Student: An isoleucine on one of the target's helices offers a greasy spot among charged neighbors. How do substitutions in a 68-residue minibinder fare against this site?

The target, an ester cyclase from Actinomadura: MTAVALPGADHPLPDADLRARREAVVIEHLTTEMAGDLDACLATMPDGAHYRIMPLRRAHAGDDEVRDLLTDLLTAFPDLRLIPKLVHHAANAVIIEGRTRGTQHADWAGIPSKGRVMDIEGVIVFRFRGATMINETVYYDHAAVAEQLGAGE

The starting binder: MEEEEEFLRRFEQMREVFEKRLKRYAKSDDGKLEKFREAFERFFEMNQDIYDLNFGDPDRFLEYFERR

Predicted structure:
């Protein structure tokens, strides 16, 4: 029986300079997003924005689709804030473990607004080609979010 | 050490992001500066906590283990 190598296990890990540059791009992406400066946010993916929202089984390709996604999010949660807890560096990714909190002010993801607070932990995987961010993939427990927001009450 | 130098390099990169966007938002009166500063401070705190855990006072590190 031969051992099965995991995908990407043989890719070289980033050196200290690349880790620092990648983390700076992640910080710029997220801080400009939280500021509502979507032009600056999208500019951190210079080859075209690409998002995957895994709990919603959605992918958004291109700056227009991603701008619409982020606009909907920030409209629904105008006080949205991300509280980062840990950062991990993989060969082609920066991974942020964190907590997201916001008060719902508009319908979102098929959930009618009842003015309730979302407060959930999640993981964001930012994929990189060198120091260029090429994708954001989001993981969180949507059933927990729906319950917090009063879905089906 | 190389690991400590990496954290200092990360803080320098963070400073560059802060200064770049501060210039962009400094003349704005639409709340972007406040939201940016708040979000940035959270990332700064995360990196400072990681730095302190890894490179803090050795005597406090031993004290931490002795509490177990």
């Amino acid at each position: 029986m031969t051992a099965v190598a995991l995908p990407g296990a043989d890719h070289p890990l980033p050196d200290a300079d690349l880790r620092a540059r990648r983390e700076a791009v992640v910080i710029e992406h997220l801080t400009t997003e939280m500021a509502g400066d979507l032009d600056a946010c999208l500019a951190t993916m210079p080859d075209g924005a690409h998002y995957r929202i895994m709990p919603l089984r959605r992918a958004h390709a291109g700056d227009d689709e991603v701008r619409d996604l982020l606009t909907d999010l920030l409209t629904a949660f105008p006080d949205l804030r991300l509280i980062p807890k840990l950062v991990h560096h993989a060969a082609n990714a920066v991974i942020i473990e964190g907590r997201t909190r916001g008060t719902q002010h508009a319908d979102w993801a098929g959930i009618p607004s009842k003015g309730r607070v979302m407060d959930i932990e999640g993981v964001i995987v930012f994929r990189f080609r060198g120091a260029t961010m090429i994708n954001e993939t989001v993981y969180y427990d949507h059933a927990a979010v729906a319950e917090q927001l009063g879905a089906g009450e | 050490m190389e690991e400590e130098e990496e954290f200092l390099r990360r803080f320098e990169q963070m400073r560059e992001v802060f200064e770049k966007r501060l210039k962009r938002y400094a003349k704005s009166d639409d709340g972007k500066l406040e939201k940016f500063r708040e979000a940035f401070e959270r990332f700064f705190e995360m990196n400072q906590d990681i730095y302190d855990l890894n490179f803090g006072d050795p005597d406090r590190f031993l004290e931490y283990f002795e509490r177990r």

Tutor: Each variant is compared with the reference, the best design so far. All structures and binding effects here are computed estimates, with no experiment behind them.

Student: What happens with R10D, R21H and M46P?

Tutor: The calculation disfavors them, and yields no reliable pose. In the reference, binder Arg10 and Arg21 form salt bridges with target Glu23 and Glu28, while binder Met46 lies on the target strand from Pro84 to Val87. Reversing a charge, shortening a bridging side chain or putting proline in a helix could each be responsible.

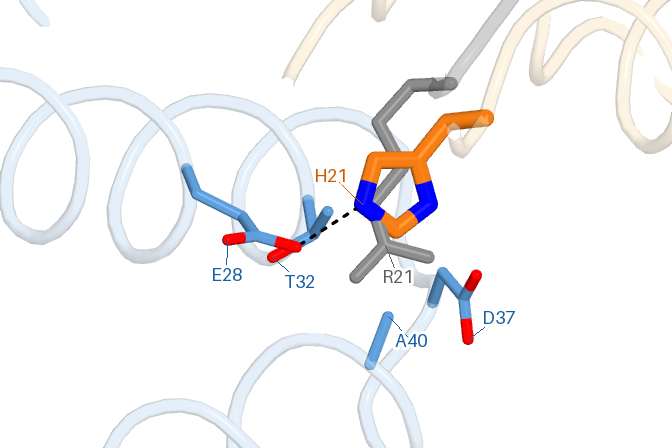
R21H near target Glu28 and Thr32, with the old side chain gray, the new one orange and target residues blue. These views use one predicted model apiece and draw its polar contacts as dashes; only those that persist from model to model count as bonds in the text.

Student: And N47T, in the second helix?

Tutor: By the model, it is more likely to bind, and it becomes the reference. Binder Asn47 hydrogen-bonds to target Glu23, whereas threonine makes no lasting contact, so the contacts don't explain the gain.

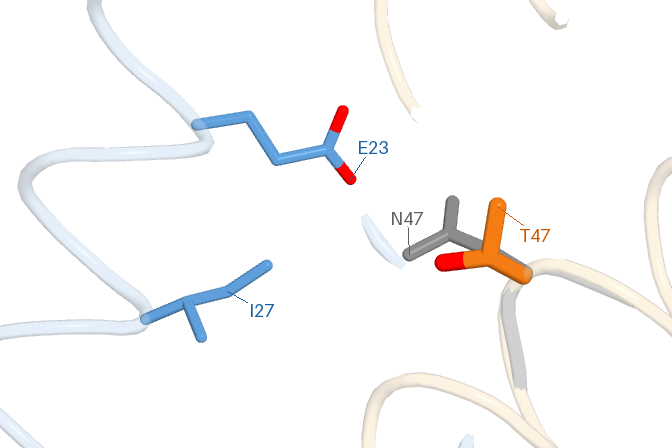
N47T with target Glu23 and Ile27.

Student: How does F43L fare?

Tutor: It is strongly disfavored by the calculation. Binder Phe43 sits against target Ile27, the isoleucine you noticed, along with Leu30, Thr31, Leu82 and Pro84. With leucine, the model cannot place the binder with confidence. Leucine is hydrophobic too, but probably too small to span this patch between helix and strand.

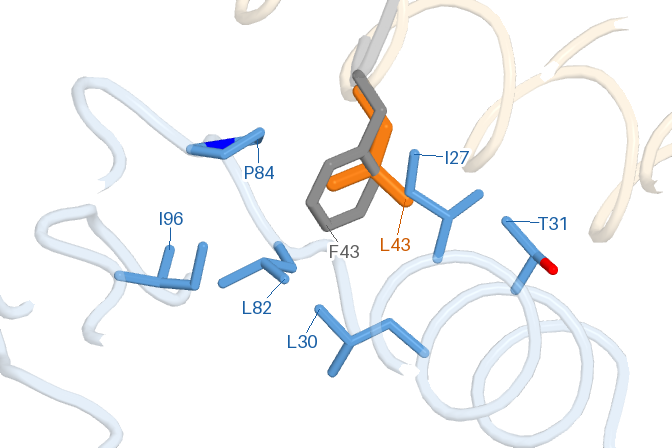
F43L among target Ile27, Leu30, Thr31, Leu82 and Pro84.

Student: What about R10K, E38R, F40Y and R42I?

Tutor: That variant is far less likely to bind, by the model, and has no dependable pose. In the reference, binder Arg10 pairs with target Glu23, binder Glu38 with target Arg81; binder Phe40 touches target Ile27, and binder Arg42 touches target Ile83 and Pro84. E38R turns an attraction into a likely repulsion, though it isn't tested separately.

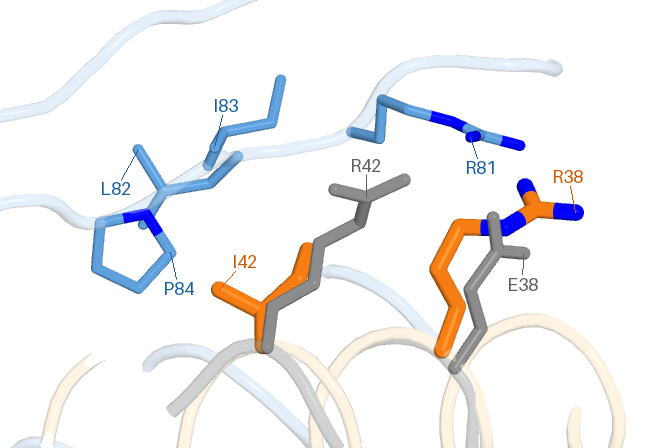
R42I and E38R by target Arg81 and Ile83, overlaid on the reference pose.

Student: And K35V alone?

Tutor: The calculation disfavors it heavily. Binder Lys35 rests on target Ala35 and hydrogen-bonds to the backbone of target Pro78. Valine, which gives no trustworthy pose, cannot make that bond and suits helices less well; either could matter.

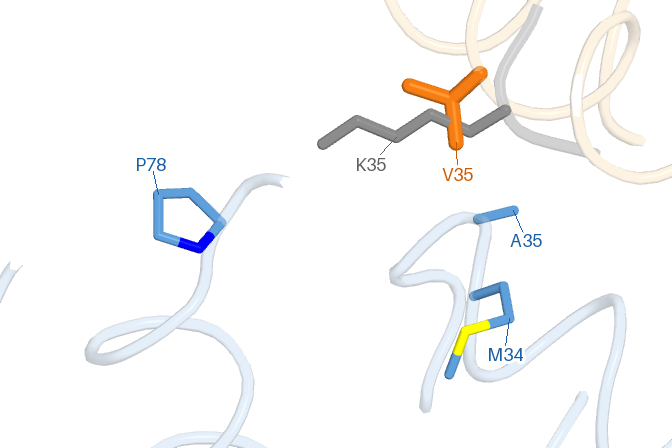
K35V near target Ala35 and Pro78, overlaid on the reference pose.

Student: What comes of V17H, F36H, R42W and M46W?

Tutor: Binding is much less likely, by the model, and the pose is uncertain. Binder Val17 and Phe36 lie on the target helix, at Ala24 and Glu28 and at Thr31 respectively; binder Arg42 and Met46 lie along the strand. Histidines may be too polar, or tryptophans too bulky, but their effects can't be separated.

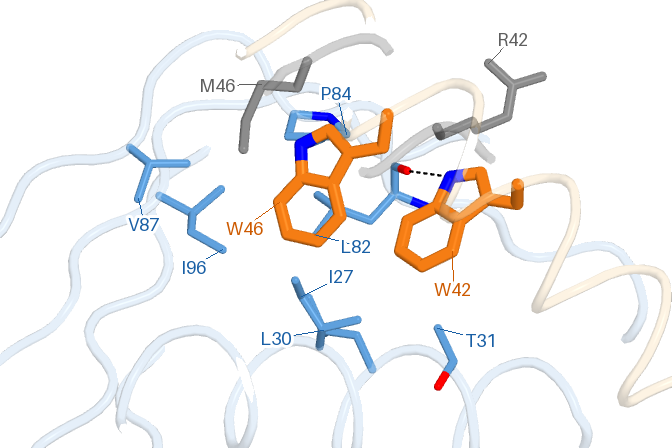
M46W and R42W with target residues including Leu82, Pro84 and Val87.

Student: What does K32S do?

Tutor: It is sharply disfavored by the calculation, with no settled pose. Binder Lys32 lies against target Ala35 and Asp37. Serine presumably lacks the reach for that, and gives up a positive charge near the aspartate.

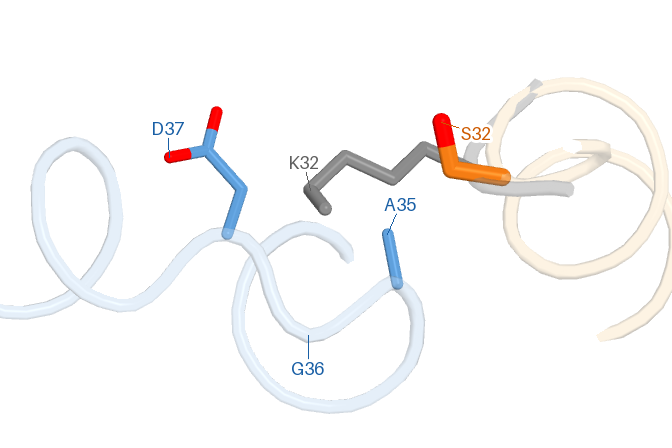
K32S by target Ala35, Gly36 and Asp37, overlaid on the reference pose.

Student: And E6L, Q13L, Y25F and R68E?

Tutor: By the model, this set is far less likely to bind, and its placement is unreliable. It removes the groups behind binder Glu6's salt bridge to target Arg19 and binder Tyr25's hydrogen bond to target Asp37, plausible costs. Binder Gln13 touches target Ala20, while binder Arg68 has no regular partner.

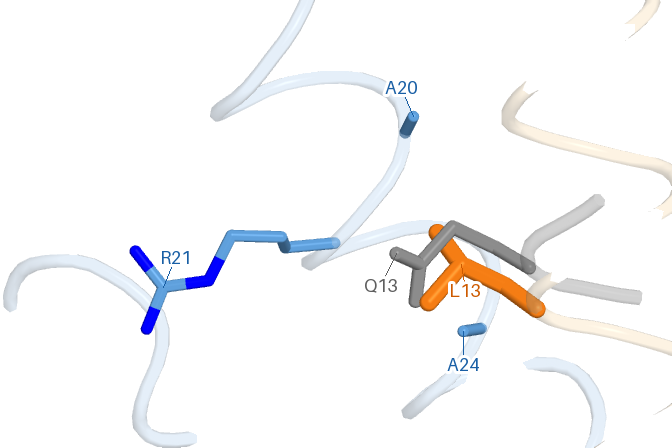
Q13L with target Ala20, Arg21 and Ala24.

Student: Suppose Q13L comes with R21Y, K32R and M46F.

Tutor: The calculation favors that, and all four enter the reference. Binder Leu13 extends from target Ala20 to Arg21 and Ala24. Binder Tyr21 trades a salt bridge with target Glu28 for a hydrogen bond and packing, still touching target Thr32 and Ala40. Binder Arg32 adds hydrogen bonds to the backbone of target Ala35 and Gly36, and binder Phe46 keeps the strand contacts while reaching target Ile96. Fuller packing may help, though no single substitution can take the credit.

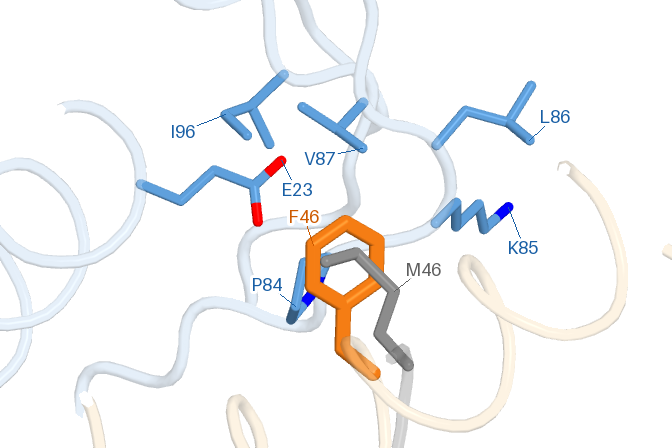
M46F with the target strand from Pro84 to Val87, and Ile96.

Student: What about T47Y?

Tutor: It is favored by the calculation and carried forward. Binder Thr47 only grazes target Ile27; tyrosine lies against target Glu23 and hydrogen-bonds to it. Asparagine also makes such a bond, so the ring's packing may be the advantage. A few contacts lapse elsewhere, including binder Phe43's with target Leu82.

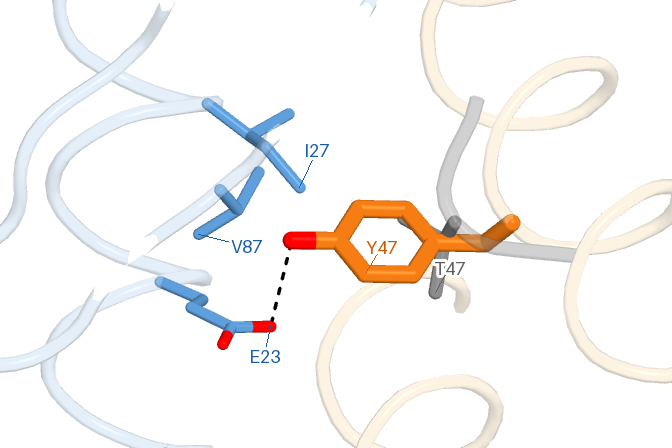
T47Y with target Glu23, Ile27 and Val87.

Student: How do R9A, K20R, Y21D and K35R fare?

Tutor: The model makes that variant much less likely to bind. Binder Ala9 loses arginine's salt bridge to target Asp17, and binder Asp21 replaces a well-packed ring with a negative charge beside target Glu28. Those are the likelier culprits, since binder Arg20 still pairs with target Glu28 and binder Arg35 gains a hydrogen bond to target Ala35's backbone.

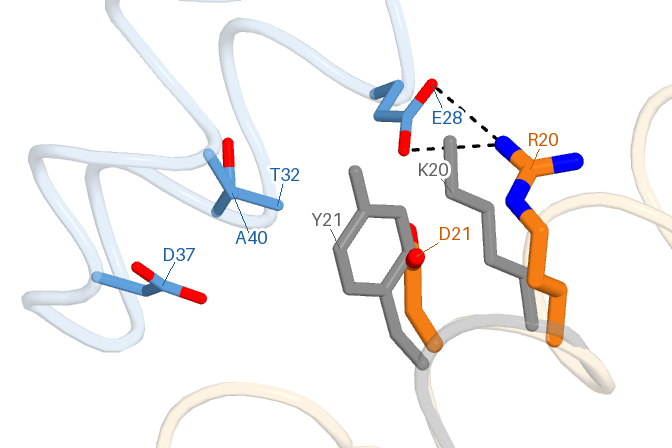
Y21D and K20R near target Glu28, Thr32 and Asp37.

Student: And K35R with V17I and R42D?

Tutor: This combination is favored by the calculation and becomes the reference. Binder Ile17 touches target Ala24 and Ile27 as well as Glu28, which valine already reaches. Binder Arg35 again bonds to target Ala35's backbone, where lysine by now makes only glancing contact. Binder Asp42 replaces a like-charge encounter with target Arg81 by a salt bridge. Each looks helpful, but none is isolated, and binder Phe40 loses touch with target Ile27.

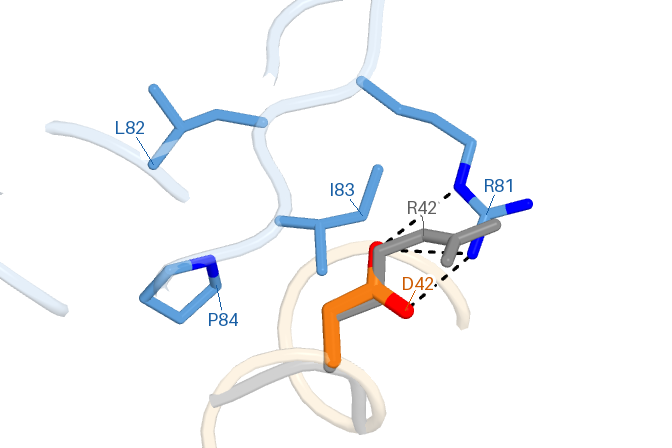
R42D with target Arg81, Leu82, Ile83 and Pro84.

Student: What happens with E12D, S28R and I50R?

Tutor: They make binding less likely, by the model. None of these positions holds a lasting target contact before or after, so the cause is unclear. Elsewhere, binder Glu2 and Glu6 leave target Ala16, and the salt bridge to target Arg19 passes from Glu2 to Glu6.

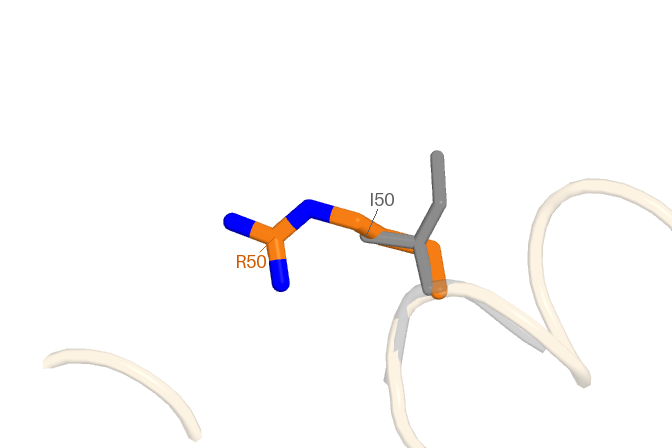
I50R, with no target residue near enough to draw.

Student: And E2P, M14Q, R35W and D42E?

Tutor: The calculation strongly disfavors them. Binder Pro2 loses the salt bridge to target Arg19, and binder Gln14 brings a polar group to target Ile27. Binder Trp35 touches target Thr31, Met34 and Arg81 but gives up the backbone hydrogen bond. Binder Glu42, despite keeping the charge, no longer pairs with target Arg81. The lost polar contacts may outweigh the new packing.

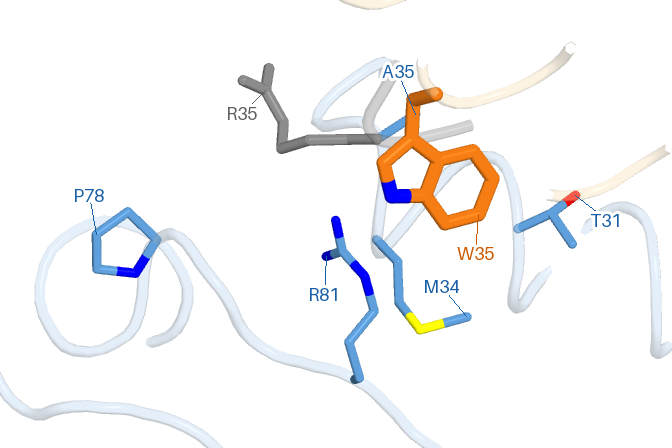
R35W with target Thr31, Met34, Ala35, Pro78 and Arg81.

Student: What about R9L, K20R and I50R?

Tutor: By the model, this variant is less likely to bind. Binder Leu9 touches target Asp17 and Ala20 but cannot form arginine's salt bridge. Binder Arg20 keeps the pairing with target Glu28, and binder Arg50 gains one with target Glu23. Again binder Glu6 takes over target Arg19 from binder Glu2.

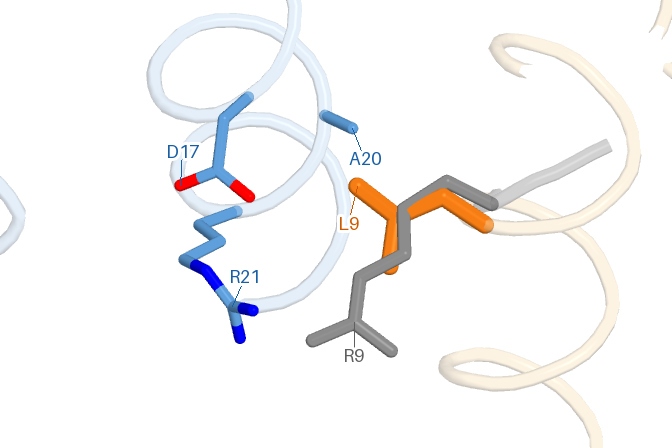
R9L with target Asp17, Ala20 and Arg21.

Student: And I50R by itself?

Tutor: It is disfavored by the calculation. Binder Arg50 pairs with target Glu23, where isoleucine has no lasting contact, yet binder Glu2 loses target Ala16 and Arg19, and binder Glu6 loses Ala16. Glu2 lets go in every variant carrying I50R, which suggests a shift in how the binder sits.

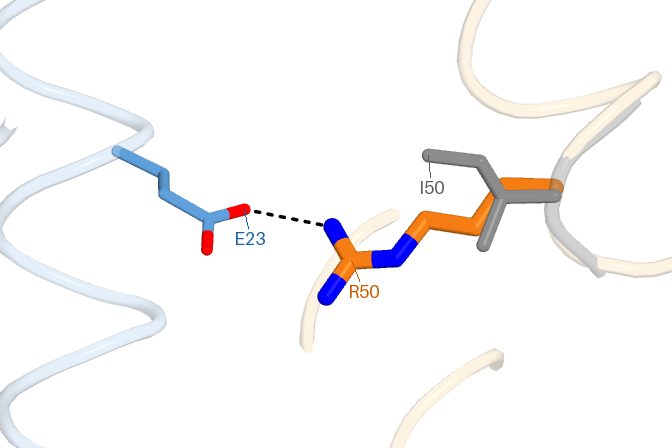
I50R with target Glu23.

Student: Which design comes out best?

Tutor: The one carrying Q13L, V17I, R21Y, K32R, K35R, R42D, M46F and N47Y. By the model, it is far more likely to bind than the start, and its interface is confidently predicted.

Its sequence: MEEEEEFLRRFELMREIFEKYLKRYAKSDDGRLERFREAFEDFFEFYQDIYDLNFGDPDRFLEYFERR

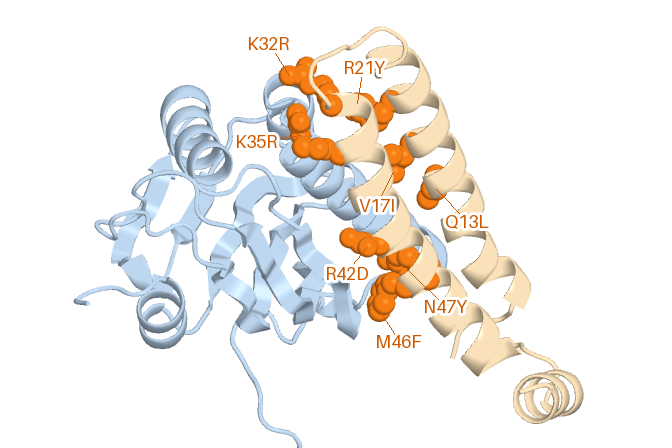
The final complex, with the target pale blue, the binder pale orange and side chains that differ from the start as orange spheres.

Student: So what does this target want from a binder?

Tutor: The predictions favor a hydrophobic center: binder Phe43, Met14 and Ile17 around target Ile27, binder Leu13 over target Ala20 and Ala24, and binder Phe46 on the strand. Tyrosines at binder positions 21, 25 and 47 combine packing with hydrogen bonds to target Glu28, Asp37 and Glu23. Long, positive side chains at binder positions 32 and 35 reach the backbone around target Ala35.

At the rim, the favored design matches charges: binder Arg9, Arg10, Lys20 and Arg24 meet target Asp17, Glu23, Glu28 and Asp37, while binder Glu2 and Asp42 meet target Arg19 and Arg81.

The single substitutions give the clearest evidence: the predictions favor tyrosine at binder position 47, and avoiding leucine at 43, valine at 35, serine at 32 and arginine at 50. Combined variants also caution against placing an acid beside target Glu28.